User: What chemical problem does this site on the Bermanella HPt domain-containing protein pose for an antibody Fv?
Target: MSDWPSQLPGLDINQALTQLGGKKNLYLRLMGMFMDGHAQDAEHIRAAANNQDWTSVYEINHALKGVTGNIAATDLYQLCVALDAKLKQENHDVAEELDQMPGAMAQLLESVETVKNLPAE
Starting Fv: VH: EVKLEESGGGLVQAGGSMKLSCVASGFNLSFYSMNWVRQSPEKGLEWVAEIKTERVSYATHYAESVKGRFSISRDDSRSTVYLQMNNLRAEDTGIYYCTRLEWYGFKVEEYWGQGTSVTVSS VL: DIVLTQSPASLAVSPGQRATISCRPSESVDDEDGDIYNWFQQKPGQPPKLLIYATDFLASGVPARFTGSGSGTDFSLNIHPMEEDDIAMYFCQQDSRTSQTFGGGTKLEIK

This is the structural model for those sequences.
Amino acid sequence: MSDWPSQLPGLDINQALTQLGGKKNLYLRLMGMFMDGHAQDAEHIRAAANNQDWTSVYEINHALKGVTGNIAATDLYQLCVALDAKLKQENHDVAEELDQMPGAMAQLLESVETVKNLPAE
Amino acid sequence: EVKLEESGGGLVQAGGSMKLSCVASGFNLSFYSMNWVRQSPEKGLEWVAEIKTERVSYATHYAESVKGRFSISRDDSRSTVYLQMNNLRAEDTGIYYCTRLEWYGFKVEEYWGQGTSVTVSS
Amino acid sequence: DIVLTQSPASLAVSPGQRATISCRPSESVDDEDGDIYNWFQQKPGQPPKLLIYATDFLASGVPARFTGSGSGTDFSLNIHPMEEDDIAMYFCQQDSRTSQTFGGGTKLEIK
């Protein structure tokens, strides 16, 4: 018997499981993939922006937006959406978004670790 | 456009060594775990090794059949993944694929190279 | 390592009919590791292509005549109706956080 919380800081677990048809094993796998591939994206986006490499900023943020949306990482997702919208308009005045991403990422990473330690069944 | 290109295969005698390379283009390699998968007529598809990213200290995992003999590594600055194969055996013969098999939300993004052929003669 | 036993090793099916391929893991899924089961198609001279992921989700661009099902130690891939374009090798895969295992493969042909 598993009692998963419906949400954790920055993470709407109930929304994610609804989208995944209730498949907790798939959700755990997506979180593992997030940890392996995206945990440093806030740092990499900042570095690319500092180099004025806006193609990389767009690519990294676009991938991060997709993953955060699908695991229901709501706070970081909203920052990714805001950044994506500005980049599509070639608006590079993005300091507000970039300054908030590290904190949102740190919060999410703690919540992901909590979920990974939950009993799946 | 994502592309993976393997190289370094060929003919090698049993007991010998060989190093395979996989050059990635169209994405930033440093964000992704990477794998080697091999294929032979006798055994079909067989996963060989995985290397993860810097966040997890480039953690590696190996199939039991190659553990202790093969070593996976990466050089993200060159967008390249390597497979060092030592003490090769006849059963290591096959086509070696470099792969990125990633789950992107509710969809899987998968990429395979075209493979490089390895033949181990006795 | 988990062993995946595929059956049959070879299957010939008439166009329009149903093809069913079985995959049996040597032990059941470990829930805490997020183990998942996938199906791949491979046509001659090409690398494998993902068909089904996480038991029953269709990969992008895969037609609905492919279906996956199963749980525990019994998984299957079903193709209905069979079409000439489906001639290929088919592999199941168990994918864990630290390892992957493929089944031995099934050759599917037109009867």

Expert: The mostly helical surface mixes greasy residues (L20, L26, L30, M33) with charges of both signs (K23, R29, D36, E59). A binder must cover the former without burying the latter unpaired. Every structure and binding effect here is computed, not measured.

Binder residues carry HC or LC for heavy or light chain, numbered sequentially along each; unprefixed residues are the target's. Each mutant is built on and compared with the incumbent, the best design so far.

User: What does HC S30N do?

Expert: Predicted binding is essentially unchanged, so the starting design stays. Neither serine nor asparagine makes steady target contact from this CDR-H1 position.

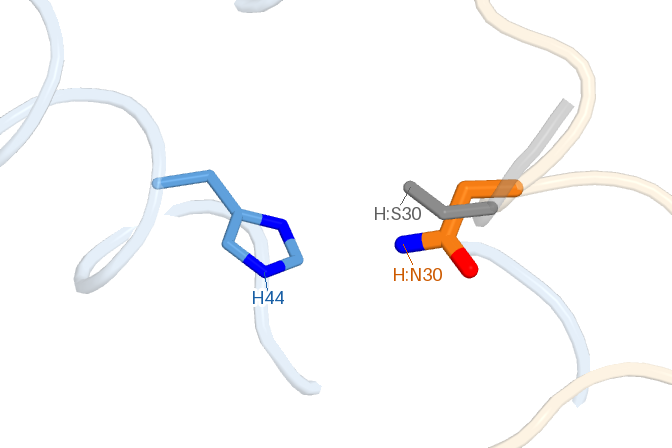
HC S30N near H44, with the old side chain gray, the new one orange and target residues blue. In every panel, a dashed line is a polar contact in that particular model; only those that persist from model to model count as bonds in the text.

User: And HC Y104D, in CDR-H3?

Expert: It is about level by the score and is not kept. Tyrosine hydrogen-bonds to the H62 backbone and lies against A63, G66 and V67. Aspartate instead makes a backbone hydrogen bond with N70, while HC F31 gains contact with E59. The ring seems dispensable.

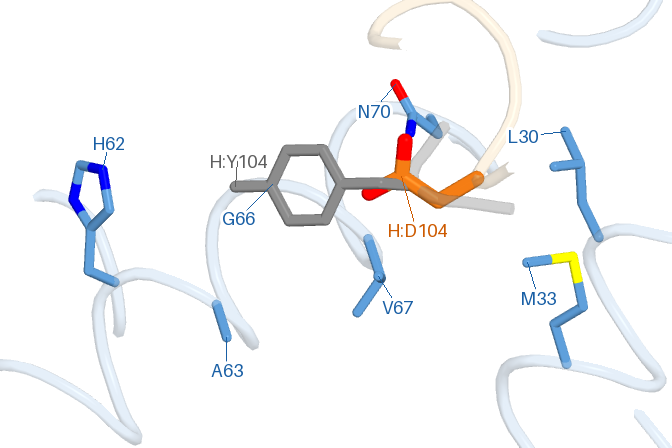
HC Y104D with L30, M33, H62, G66 and N70.

User: What about LC I36D with LC F57Y?

Expert: The pair is expected to hurt. LC I36 rests against R29, and LC F57 against K23 and L26, but the mutant cannot be placed reliably. Added polarity may disturb this packing, though either substitution could be responsible.

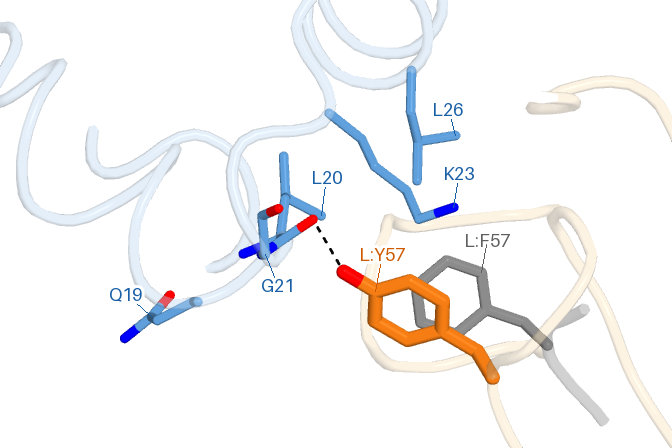
LC F57Y with L20, K23 and L26.

User: How does HC R55S fare?

Expert: It is predicted to boost binding and becomes the incumbent. In CDR-H2, arginine hydrogen-bonds to the M35 backbone and leans on Q40; serine bonds to the D36 backbone instead. HC F31 also reaches E59, though some CDR-H3 packing is lost. A short polar side chain may sit more easily against this helix.

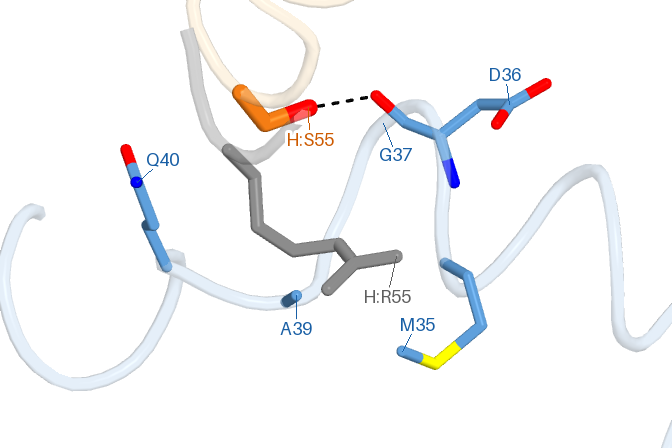
HC R55S with M35, D36 and Q40.

User: And LC V29I?

Expert: Predicted binding is weaker, with no dependable pose. The valine has no steady target contact, so contacts cannot explain this; the extra bulk might distort CDR-L1.

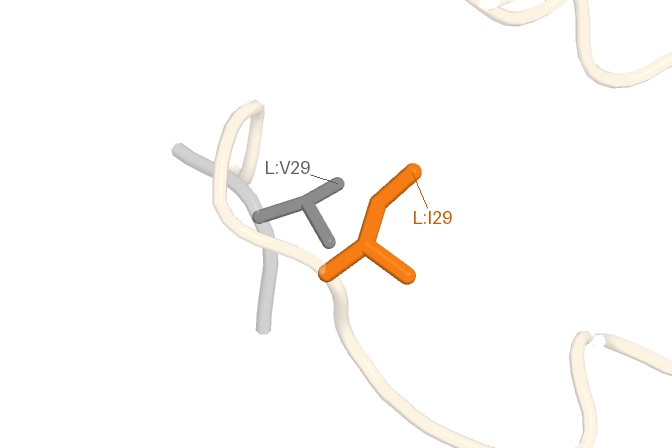
LC V29I, with no target residue close enough to draw.

User: What about HC K52R plus LC S96I?

Expert: This mutant is far inferior by the score, and its placement is uncertain. HC K52 forms a salt bridge with D36, and LC S96 a backbone hydrogen bond with R29. Bulkier residues might crowd either contact.

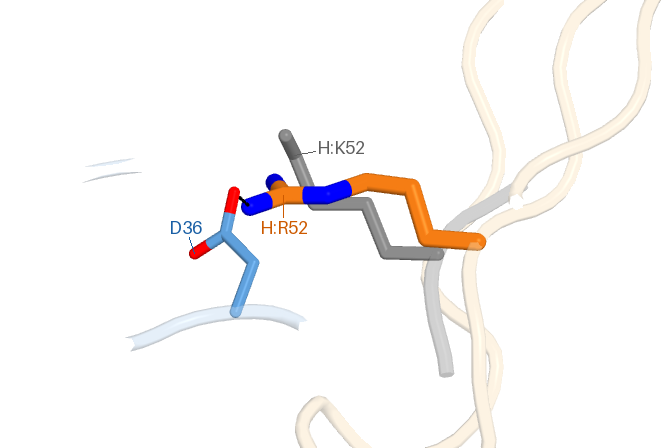
HC K52R with D36.

User: How about HC N28D with LC G34E?

Expert: They are expected to reduce affinity. HC N28 only grazes E59, and aspartate puts a like charge beside it. LC G34 brushes N25, L28 and R29, whereas glutamate settles against L28 and R29. HC F31 loses E59. Repulsion is a plausible but unisolated cause.

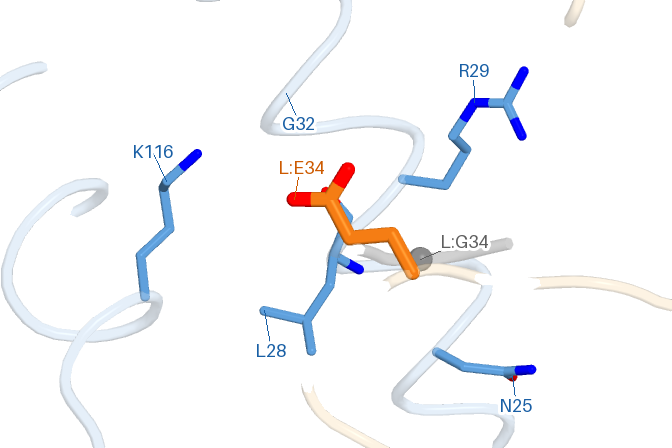
LC G34E with N25, L28 and R29.

User: And HC K52D with LC S96G?

Expert: Predicted binding is much weaker, and no convincing pose emerges. Aspartate would replace the salt bridge to D36 with repulsion, while glycine may loosen the CDR-L3 backbone that holds R29.

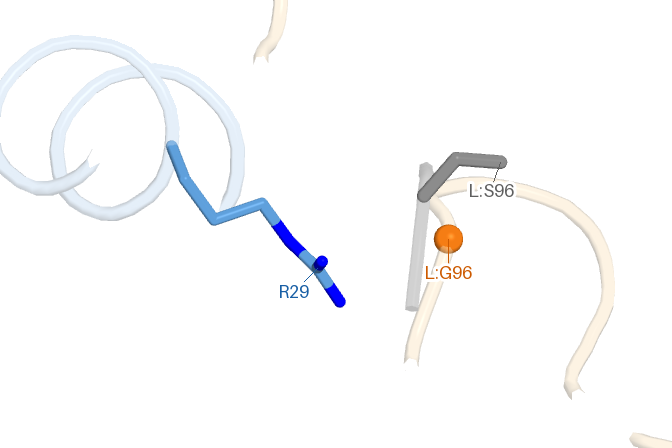
LC S96G with R29.

User: What do HC L101F and LC F57G do?

Expert: They are predicted to diminish binding sharply, leaving the pose unresolved. Glycine removes the ring covering L20, K23 and L26. HC L101 has no steady target contact, but enlarging it could also disturb CDR-H3.

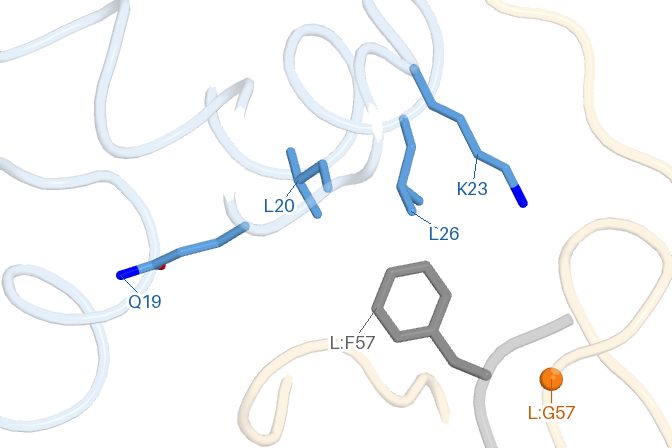
LC F57G with L20, K23 and L26.

User: And HC Y104F with LC R97K?

Expert: The score hardly moves, so the incumbent stands. Here tyrosine only skims H62 and N70, while phenylalanine contacts V67 and makes a backbone hydrogen bond with N70. Lysine gives up arginine's packing on R29 and G32 and its salt bridge with D36, while staying near the like-charged K116. Gains and losses may cancel.

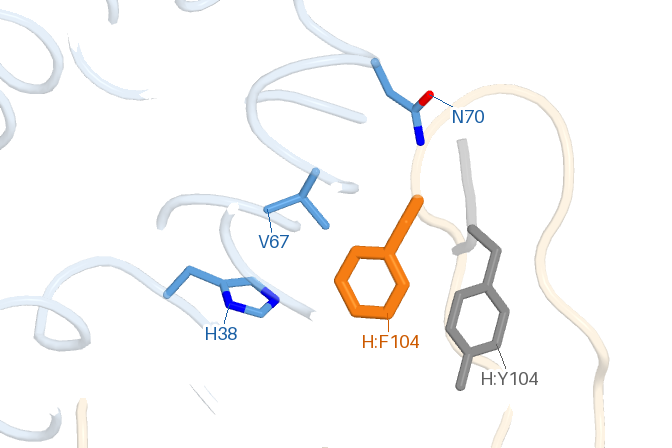
HC Y104F with H38, V67 and N70, the old binder laid onto the new pose.

User: What about HC K52R with LC D33S?

Expert: The combination is expected to hurt, and yields no trustworthy pose. Arginine may fit D36 less well than lysine, but the mutant also loses an acid lightly touching R29, so the cause stays open.

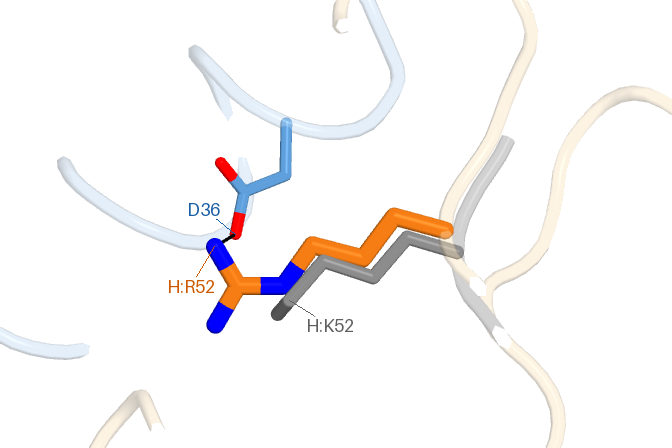
HC K52R with D36.

User: How do HC E54K and HC G105N fare?

Expert: Predicted binding is much stronger, and both carry forward. HC E54 just grazes H44, and lysine has no steady contact. HC N105 keeps glycine's backbone hydrogen bond with N70 and adds a backbone-to-backbone bond with G66. HC N28 now hydrogen-bonds to E59, while HC K52 loses its D36 salt bridge, which thus appears optional. A better-seated CDR-H3 or less negative charge could explain the gain; neither substitution is isolated.

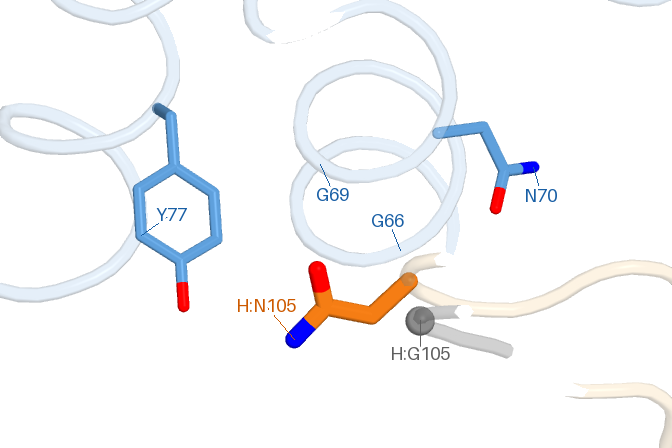
HC G105N with G66, G69 and N70.

User: And LC D56Y?

Expert: It is inferior by the score. This CDR-L2 aspartate forms a salt bridge with K23, which tyrosine can only lean against. The pose shifts, and HC N28 loses E59. Charge pairing seems to suit K23 better than aromatic packing.

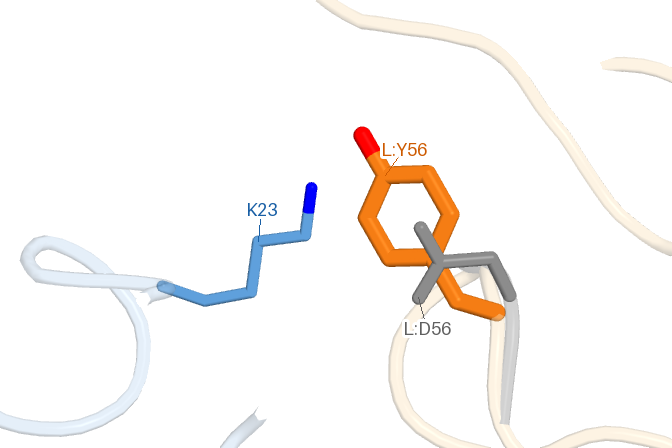
LC D56Y with K23, the old binder laid onto the new pose.

User: What about LC F57W plus LC R97N?

Expert: Together they are predicted to diminish binding. Tryptophan extends phenylalanine's L20 contact to L26; asparagine, like the arginine here, touches the target only lightly. HC K52 regains D36, but CDR-H3 loses hydrogen bonds with H62 and G66. The gains may come at the cost of that loop's fit.

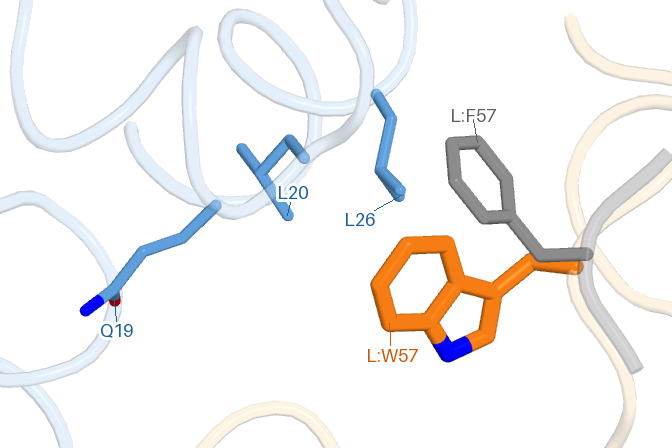
LC F57W with Q19, L20 and L26, the old binder laid onto the new pose.

User: And HC Y104D with HC V108L?

Expert: This pair is expected to enhance affinity and becomes the incumbent. Tyrosine's hydrogen bonds to H62 and packing on H62 and G66 give way to an aspartate that just brushes N70. Neither valine nor leucine holds steady target contact. HC F31 gains H62, HC V56 gains G37 and LC A54 regains L26, though HC N28 loses E59. The benefit looks indirect. HC Y104D alone was neutral in an earlier background, so credit remains unassigned.

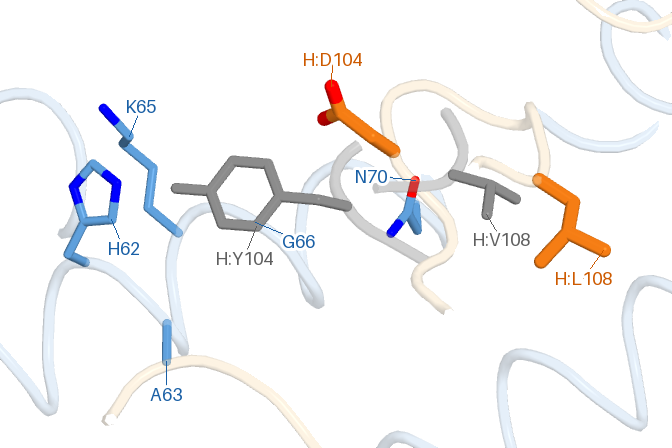
HC Y104D and HC V108L with H62, G66 and N70.

User: What do HC W103K and LC S96Y do?

Expert: Predicted binding is far weaker, without a credible pose. Tryptophan covers L26, L30 and M33 and makes a backbone hydrogen bond with N70; lysine would bring charge into that greasy patch. Tyrosine may also disrupt the hold of LC S96 on R29.

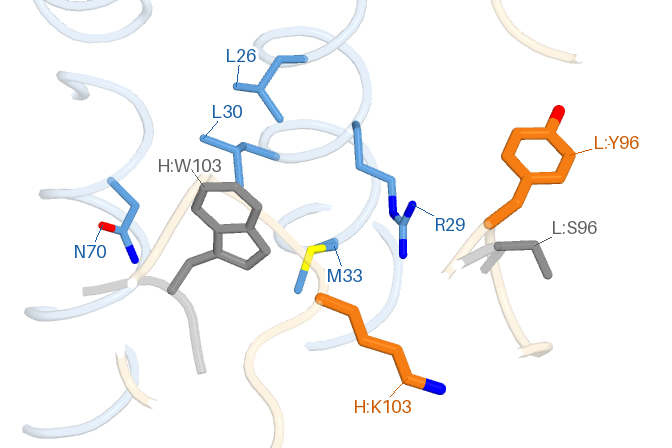
HC W103K and LC S96Y with L26, R29, L30, M33 and N70, the mutant laid onto the earlier pose.

User: And HC N105W with LC G34A?

Expert: They are expected to reduce affinity and are not kept. The backbone hydrogen bonds with N70 and R29 both survive, tryptophan adds contact with G69, and alanine with N25. These contacts do not explain the decline.

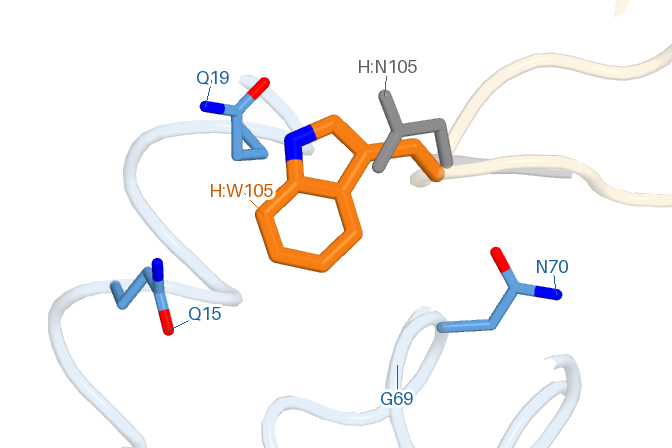
HC N105W with Q19, G69 and N70.

User: Which design is best overall?

Expert: The one carrying HC E54K, R55S, Y104D, G105N and V108L, with the LC unchanged. It is far superior to the start by the score, and its interface is confidently predicted.
Final Fv: VH: EVKLEESGGGLVQAGGSMKLSCVASGFNLSFYSMNWVRQSPEKGLEWVAEIKTKSVSYATHYAESVKGRFSISRDDSRSTVYLQMNNLRAEDTGIYYCTRLEWDNFKLEEYWGQGTSVTVSS VL: DIVLTQSPASLAVSPGQRATISCRPSESVDDEDGDIYNWFQQKPGQPPKLLIYATDFLASGVPARFTGSGSGTDFSLNIHPMEEDDIAMYFCQQDSRTSQTFGGGTKLEIK

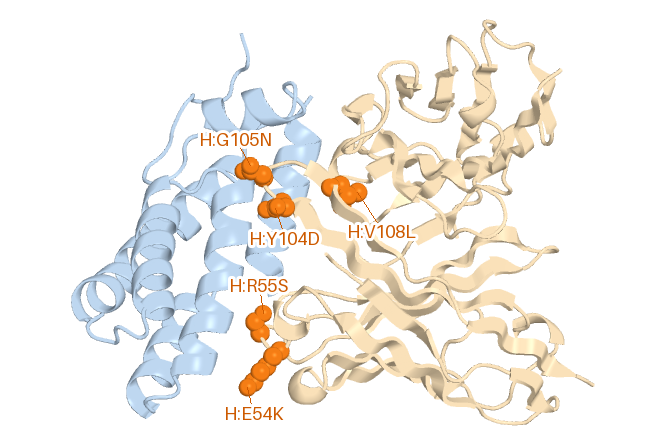
The final complex, target pale blue and binder pale orange, with changed side chains as orange spheres.

User: What does this target want from a binder?

Expert: The predictions favor aromatic cover for its greasy residues: HC W103 on L26, L30 and M33, HC F106 on A16, L20 and A72, and LC F57 on L20 and K23. HC F31 adds a ring against Y58, E59 and H62.

They also favor acids opposite its bases, LC D56 at K23 and LC D95 at R29, plus backbone hydrogen bonds from CDR-H3 to N70 and from LC G34 and LC S96 to R29. Short polar residues suit HC positions 55, 104 and 105, although only the serine's benefit is isolated.

Avoid trading the K23 salt bridge for a ring or enlarging LC V29. Paired substitutions suggest, less firmly, avoiding charge at HC W103, acids facing D36 or E59, and replacement of HC K52, LC G34, LC F57 or LC S96.